The binder covered a largely helical surface of a resolvase/invertase-type recombinase catalytic domain-containing protein from Actinomycetota, where hydrophobic side chains lay among charged ones. Nothing was measured experimentally; all structures and effects on binding were computed.

Target sequence: MRVVGYIREPSVPADTETAFVQSERIRRWTAEYGHQLIAVCRDVAAADGEASRDGYRALLGILGTGDVDAVVVASLEALSPDKVLQEIMIKDLRSRGVTVVSTDPEDVAELADTEAAPLRVLVRDVLARLDRYREEMAVVEAPTPVPARDLVVELLPAEEPPVWGPHESATHTARPSA

Starting minibinder sequence: MEEEEESKEERRRRIKSSFKEYLEERLEEFSKRLGGEVDEELTRLFEDLADNVPDMSVSELYAMFEEILEKLERLRRR

Predicted structure:
Amino acid sequence: MRVVGYIREPSVPADTETAFVQSERIRRWTAEYGHQLIAVCRDVAAADGEASRDGYRALLGILGTGDVDAVVVASLEALSPDKVLQEIMIKDLRSRGVTVVSTDPEDVAELADTEAAPLRVLVRDVLARLDRYREEMAVVEAPTPVPARDLVVELLPAEEPPVWGPHESATHTARPSA
Amino acid sequence: MEEEEESKEERRRRIKSSFKEYLEERLEEFSKRLGGEVDEELTRLFEDLADNVPDMSVSELYAMFEEILEKLERLRRR
Repeated sequence: MRVVGYIREPSVPADTETAFVQSERIRRWTAEYGHQLIAVCRDVAAADGEASRDGYRALLGILGTGDVDAVVVASLEALSPDKVLQEIMIKDLRSRGVTVVSTDPEDVAELADTEAAPLRVLVRDVLARLDRYREEMAVVEAPTPVPARDLVVELLPAEEPPVWGPHESATHTARPSA
Repeated sequence: MEEEEESKEERRRRIKSSFKEYLEERLEEFSKRLGGEVDEELTRLFEDLADNVPDMSVSELYAMFEEILEKLERLRRR
């Protein structure tokens, strides 16, 4: 098969797999099965927590122009740490006519059956619908839209940025080596 | 006809009813797939959710789905 690898390195150098480890697992898998690794597309999470998907977009471009049979990842976490997003990305890739492969044995059963994670699909649908429900309830729970009362308290918007953890360390001693 | 004087409580009730109907439709479809092939505990959580939507706050709904996601994560690790 002609395969393309996808790697996503987290911005925090914790005990997560590095790009090198992910790349070596993909290469080993490809060699073990005698496949042709055409390319490896890579994303790196931004230090501020914003996910860049330039590597994923490049992957999709290769799928559209190349004769590619499969996309291989070291694990499904490389697609996203969010289980709902994993399902969306898997469906997106499969809709483009490729097989999705993971080198992590814990992922194999889920990928072997396109319906292997029906609960994840259901949860994704419910979460999307729940966002709409939340917005509808917020409109109902809002105070009267007329400002003409003695309602003086204007709460500052709550600090509701997504909190994925500290996106900026006070001790950034490592120099960016692009 | 008082179509223009829907109270806040009536609006709230309608929104909750609409979400409850959505959940019931999804649970029915899901039960066809889950007919003993996936965790019965998760199926009961969804049934309890549908029955209790009128009495649940938005925060409680998100907390329940976070719990469901955590259970799905544990099932995959096994």

Binder helix 1 initially ran along the target from P118 to E141, with helix 3 packed alongside. Residues numbered up to 78 refer to the binder, and higher numbers to the target. Each mutant was compared with its parent sequence, the best design at that point.

When introduced into the binder, K8->D/R12->E/L72->I impaired predicted binding. K8 had rested on target V140, L72 on L119, and R12 on M137, with a salt bridge to E141. The mutant could not be placed reliably. Charge reversal near E141 was a plausible cause, though it was not isolated.

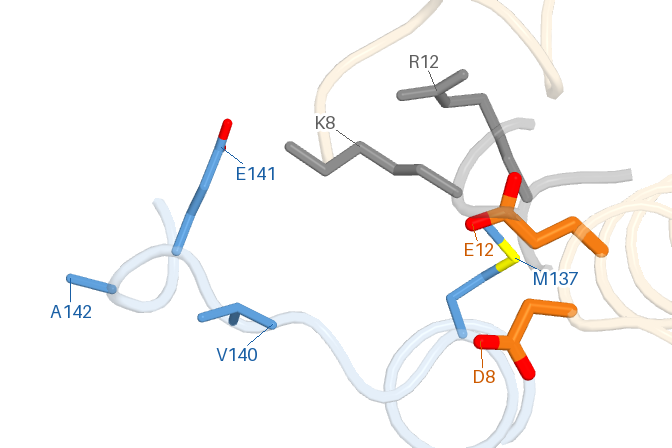
R12->E and K8->D near target M137, V140, E141 and A142, with old side chains gray, new ones orange and target residues blue. In every panel, a dashed line is a polar contact in that particular model; the text goes by what most predictions agree on, which may be fewer bonds.

Adding I15->M was expected to weaken binding. I15 had nestled against target Y133, E136 and M137. No dependable binding mode emerged for the mutant, but flexible methionine may have fitted this patch less well than branched isoleucine.

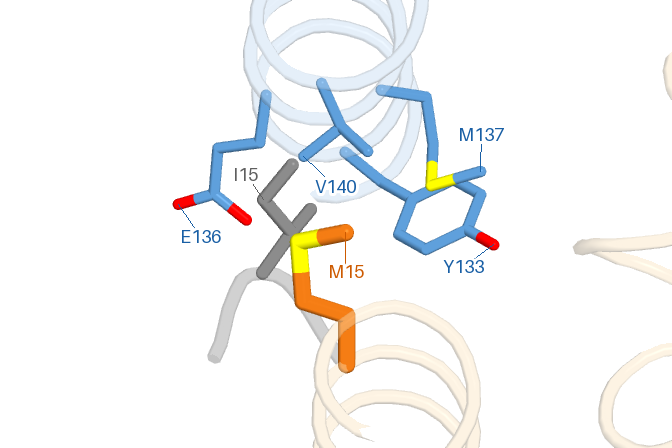
I15->M with target Y133, E136, M137 and V140.

Mutant I15->E/Y62->R/R76->K showed a large loss in computed affinity. Its placement was uncertain. Charges replaced both I15 and Y62, which had contacted target L130 and R134 and hydrogen-bonded to D131, probably sacrificing hydrophobic packing. R76 had lacked a consistent partner.

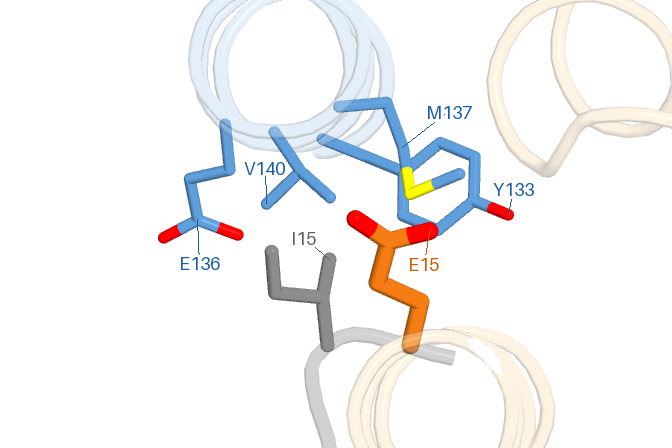
I15->E overlaid on the parent pose, beside target Y133, E136, M137 and V140.

Predicted affinity following Y22->V/F30->I/E73->W decreased sharply. Y22 had hydrogen-bonded to the target backbone at D125 and V126, F30 had covered P118, L119 and L122, and E73 had touched K83. No reliable complex was obtained, although the smaller valine and isoleucine seemed unlikely to reproduce the contacts of the two rings.

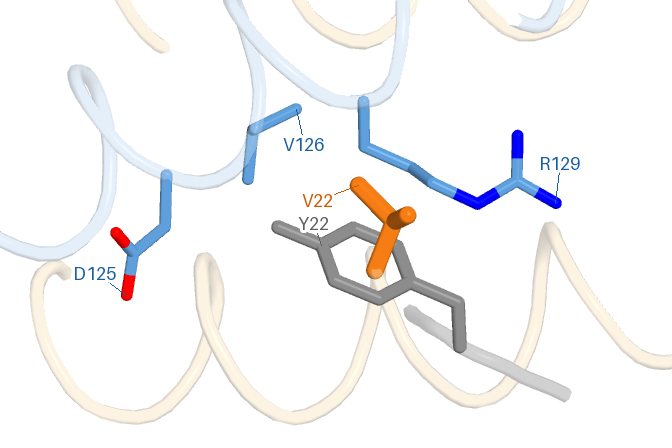
Y22->V overlaid on the parent pose, beside target D125, V126 and R129.

With R11->I/V53->A/E66->R, recognition of the target was predicted to improve greatly. Whereas E66 had no stable partner, R66 in helix 3 formed a salt bridge with target D82 and leaned on V84. Position 11 stayed on V140, and position 53 remained marginal. The binder shifted, bringing Y62 to D82 and V84, and V58 to L155, while Y22 and R26 gave up some contacts. Anchoring around D82 may have explained the gain, but no mutation was tested alone. All three were carried forward.

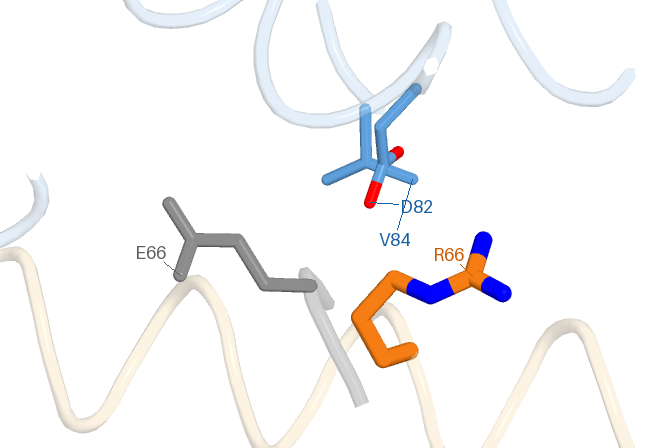
E66->R with target D82 and V84, the parent binder overlaid on the new pose.

The affinity of I11->F/A53->V/L69->I was estimated to be far below that of the parent sequence. F11 met target Y133, E136 and M137 instead of V140, V53 made only glancing contact, and I69 retained V84 and L119. The binder moved and R12 lost its salt bridge to E141, possibly to accommodate the bulky ring.

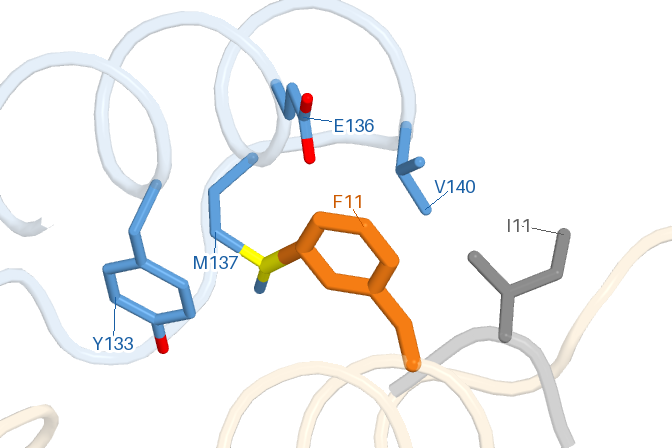
I11->F with target Y133, E136, M137 and V140, the parent binder overlaid on the new pose.

Introducing S18->E improved modelled binding. The serine in helix 1 had hydrogen-bonded to target R129, which glutamate only grazed, so local contacts did not explain the gain. Longer-range attraction to R129 may have contributed, as may new hydrogen bonds from Y22 to D125 and from R33 to the E115 backbone. E18 joined the parent sequence.

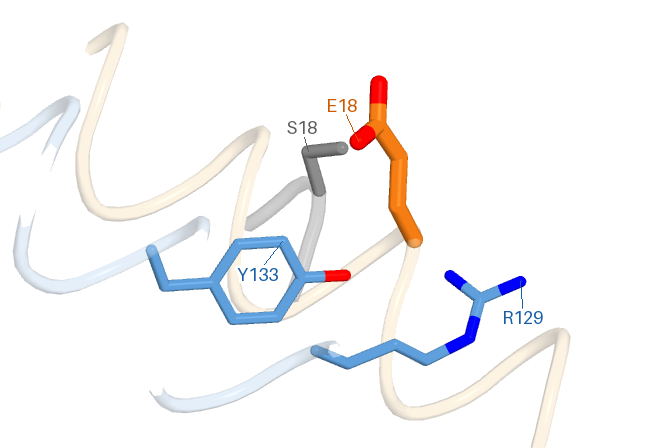
S18->E with target R129 and Y133.

Adding Y62->I was expected to make binding much weaker. The tyrosine had hydrogen-bonded to target D82 and lain against V84, L85, I88 and L155. Isoleucine reached only I88, suggesting that it was too short for this site, besides lacking a hydroxyl.

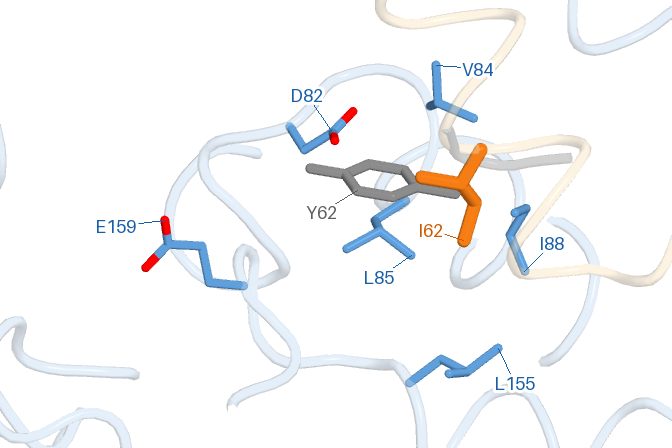
Y62->I with target D82, V84, L85, I88 and L155.

Mutant R26->H showed a large loss in predicted affinity. Both side chains contacted target L122 from helix 1, leaving no clear local explanation. The R33 salt bridge to E115 and the R66 contact with V84 disappeared, and removing a positive charge near acidic D125 may also have mattered.

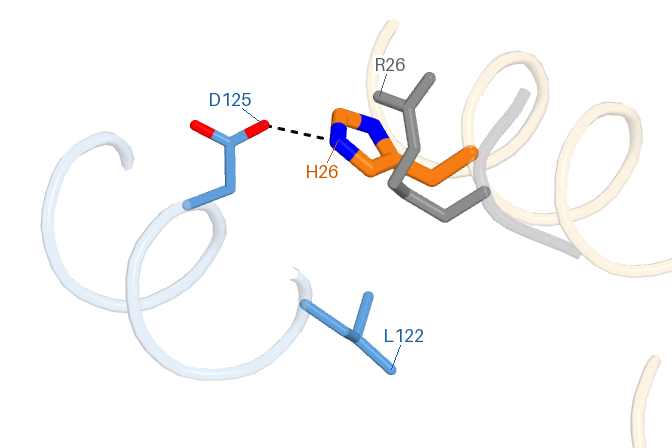
R26->H with target L122 and D125.

Computed affinity following Y62->N fell steeply. Asparagine preserved the hydrogen bond to target D82 but none of the packing around V84, L85, I88 and L155. Together with the isoleucine result, this implied that neither a small polar group nor a compact hydrophobe could replace tyrosine.

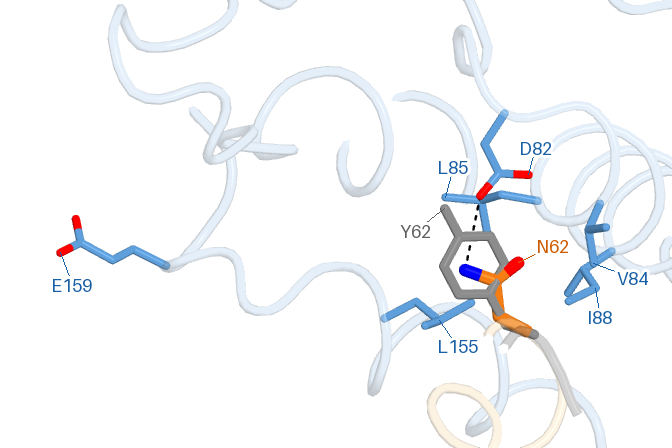
Y62->N with target D82, V84, L85, I88 and L155.

With F65->Y/L69->W/L72->I, recognition was predicted to deteriorate markedly. In helix 3, Y65 kept target V84 and V123 but lost V126, position 69 exchanged L119 for K83, and I72 picked up L119. A hydroxyl among valines or an oversized tryptophan could each have been responsible.

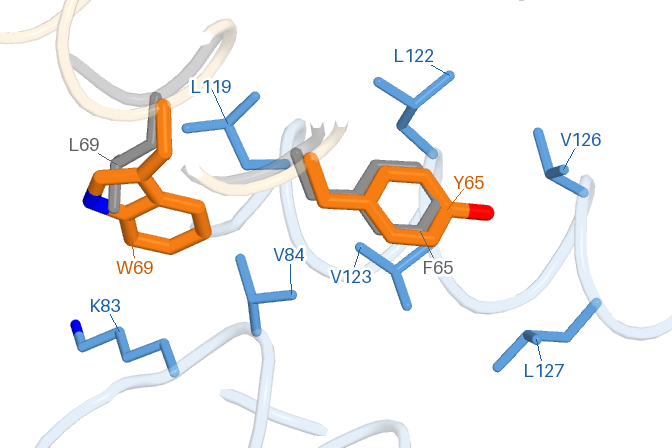
F65->Y and L69->W with target K83, V84, L119, V123 and V126.

The affinity of F19->L/R33->K/A53->K was estimated to be much lower than that of the parent sequence. In a shifted pose, L19 kept target L130 but traded R129 for Y133. Neither lysine engaged the target consistently, whereas R33 had held E115 and P118, and A53 had touched L130. These losses may have acted together.

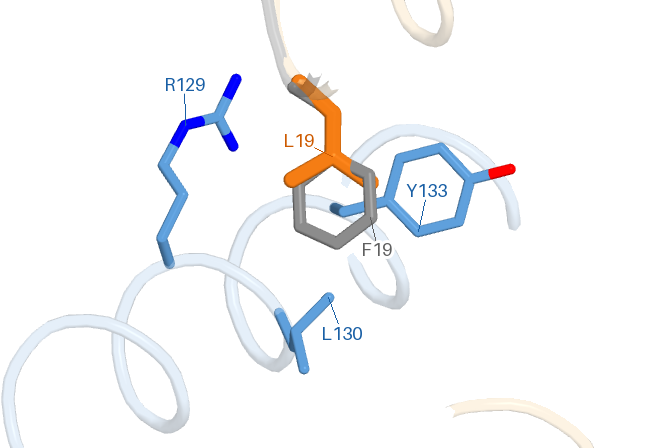
F19->L with target R129, L130 and Y133, the parent binder overlaid on the new pose.

When introduced together, Y22->P/R26->E/F30->V severely impaired predicted binding. P22 lost the hydrogen bond to target D125 and probably strained helix 1. E26 paired with R129 but lay close to the like-charged D125, while position 30 moved from P118 to L122 as the binder shifted.

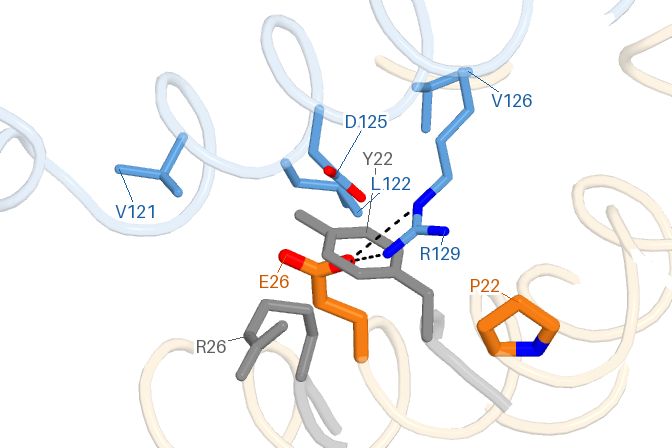
Y22->P and R26->E with target V121, L122, D125, V126 and R129.

Adding K8->R/P54->L/L69->F was expected to tighten binding. R8 reached target M137 and E141 in addition to V140, L54 in helix 2 met Y133 rather than L130, and F69 stayed on L119. Broader packing may have outweighed the loss of the bonds between R33 and E115, although individual contributions were unresolved. All three mutations entered the parent sequence.

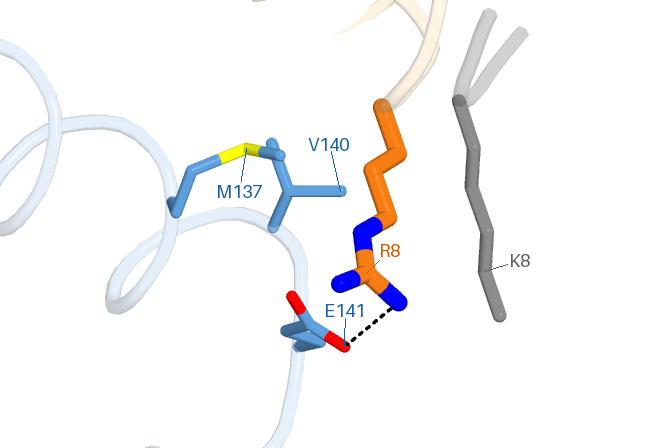
K8->R with target M137, V140 and E141.

Mutant R14->I/I68->E/E73->M showed a large drop in modelled affinity. The R14 salt bridge to target E136 vanished, as did the light contact of I68 with L119 and L122, while the previously unengaged position 73 merely brushed D82. The binder adopted a different pose, perhaps reflecting both the lost ion pair and a charge introduced beside leucines.

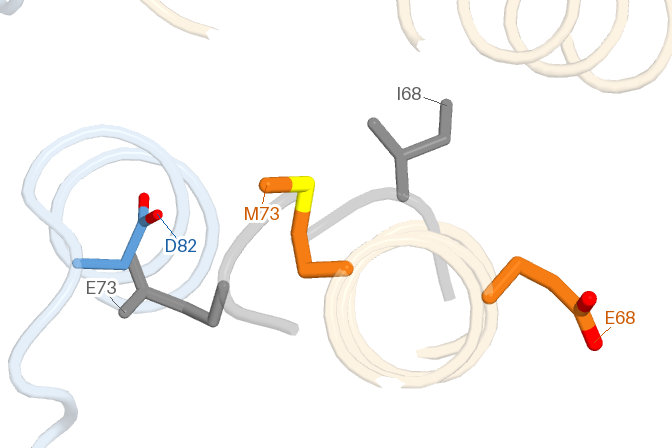
E73->M and I68->E with target D82, the parent binder overlaid on the new pose.

Predicted affinity following Y62->E decreased greatly. Glutamate retained packing only with target I88 and put a negative charge beside D82, where tyrosine had made a hydrogen bond. R66 also lost its packing against D82 and V84. Repulsion probably compounded the missing ring, a deficit shared by every replacement at position 62.

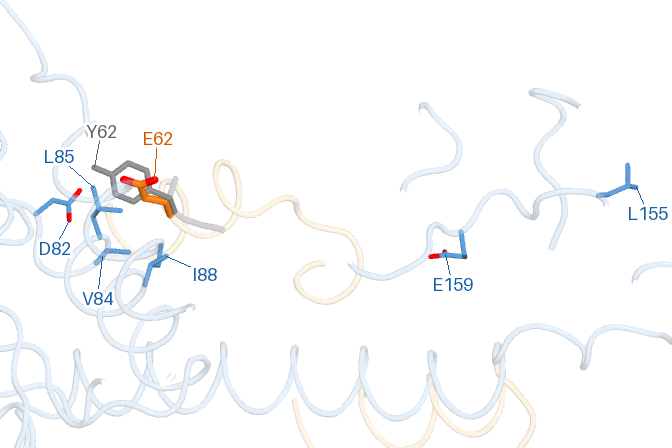
Y62->E with target D82, V84, L85, I88 and L155.

The best design overall carried K8->R/R11->I/S18->E/V53->A/P54->L/E66->R/L69->F. It had a confidently modelled interface and was predicted to bind far better than the starting design.

Final sequence: MEEEEESREEIRRRIKSEFKEYLEERLEEFSKRLGGEVDEELTRLFEDLADNALDMSVSELYAMFREIFEKLERLRRR

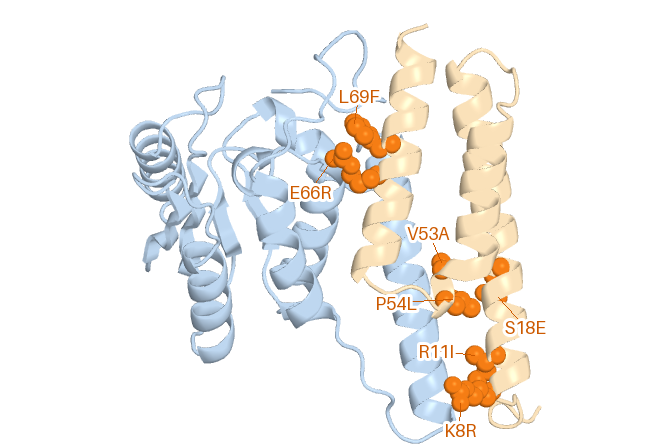
The final complex, with the target pale blue, the binder pale orange and side chains that differ from the start shown as orange spheres.

The predictions favored a binder that gripped both the target's P118 to V140 helix and the patch around D82. In helix 3, the clearest preference was tyrosine at 62, offering a ring to V84, L85, I88 and L155 and a hydroxyl to D82. Beside it, the favored design had arginine at 66 paired with D82, and phenylalanines at 65 and 69 on hydrophobic side chains. In helix 1, single mutations supported branched isoleucine at 15 against Y133, glutamate at 18 near R129, and arginine at 26 over L122. Support for arginines at 8, 12, 14 and 33, aliphatic residues at 11 and 54, and aromatics at 19, 22 and 30 came only from combined mutations, as did that for positions 65, 66 and 69. The predictions disfavored removing the ring at 62, and mutants that placed acidic residues beside target D82, D125 or E141, put proline within helix 1, or added polar groups at hydrophobic contacts.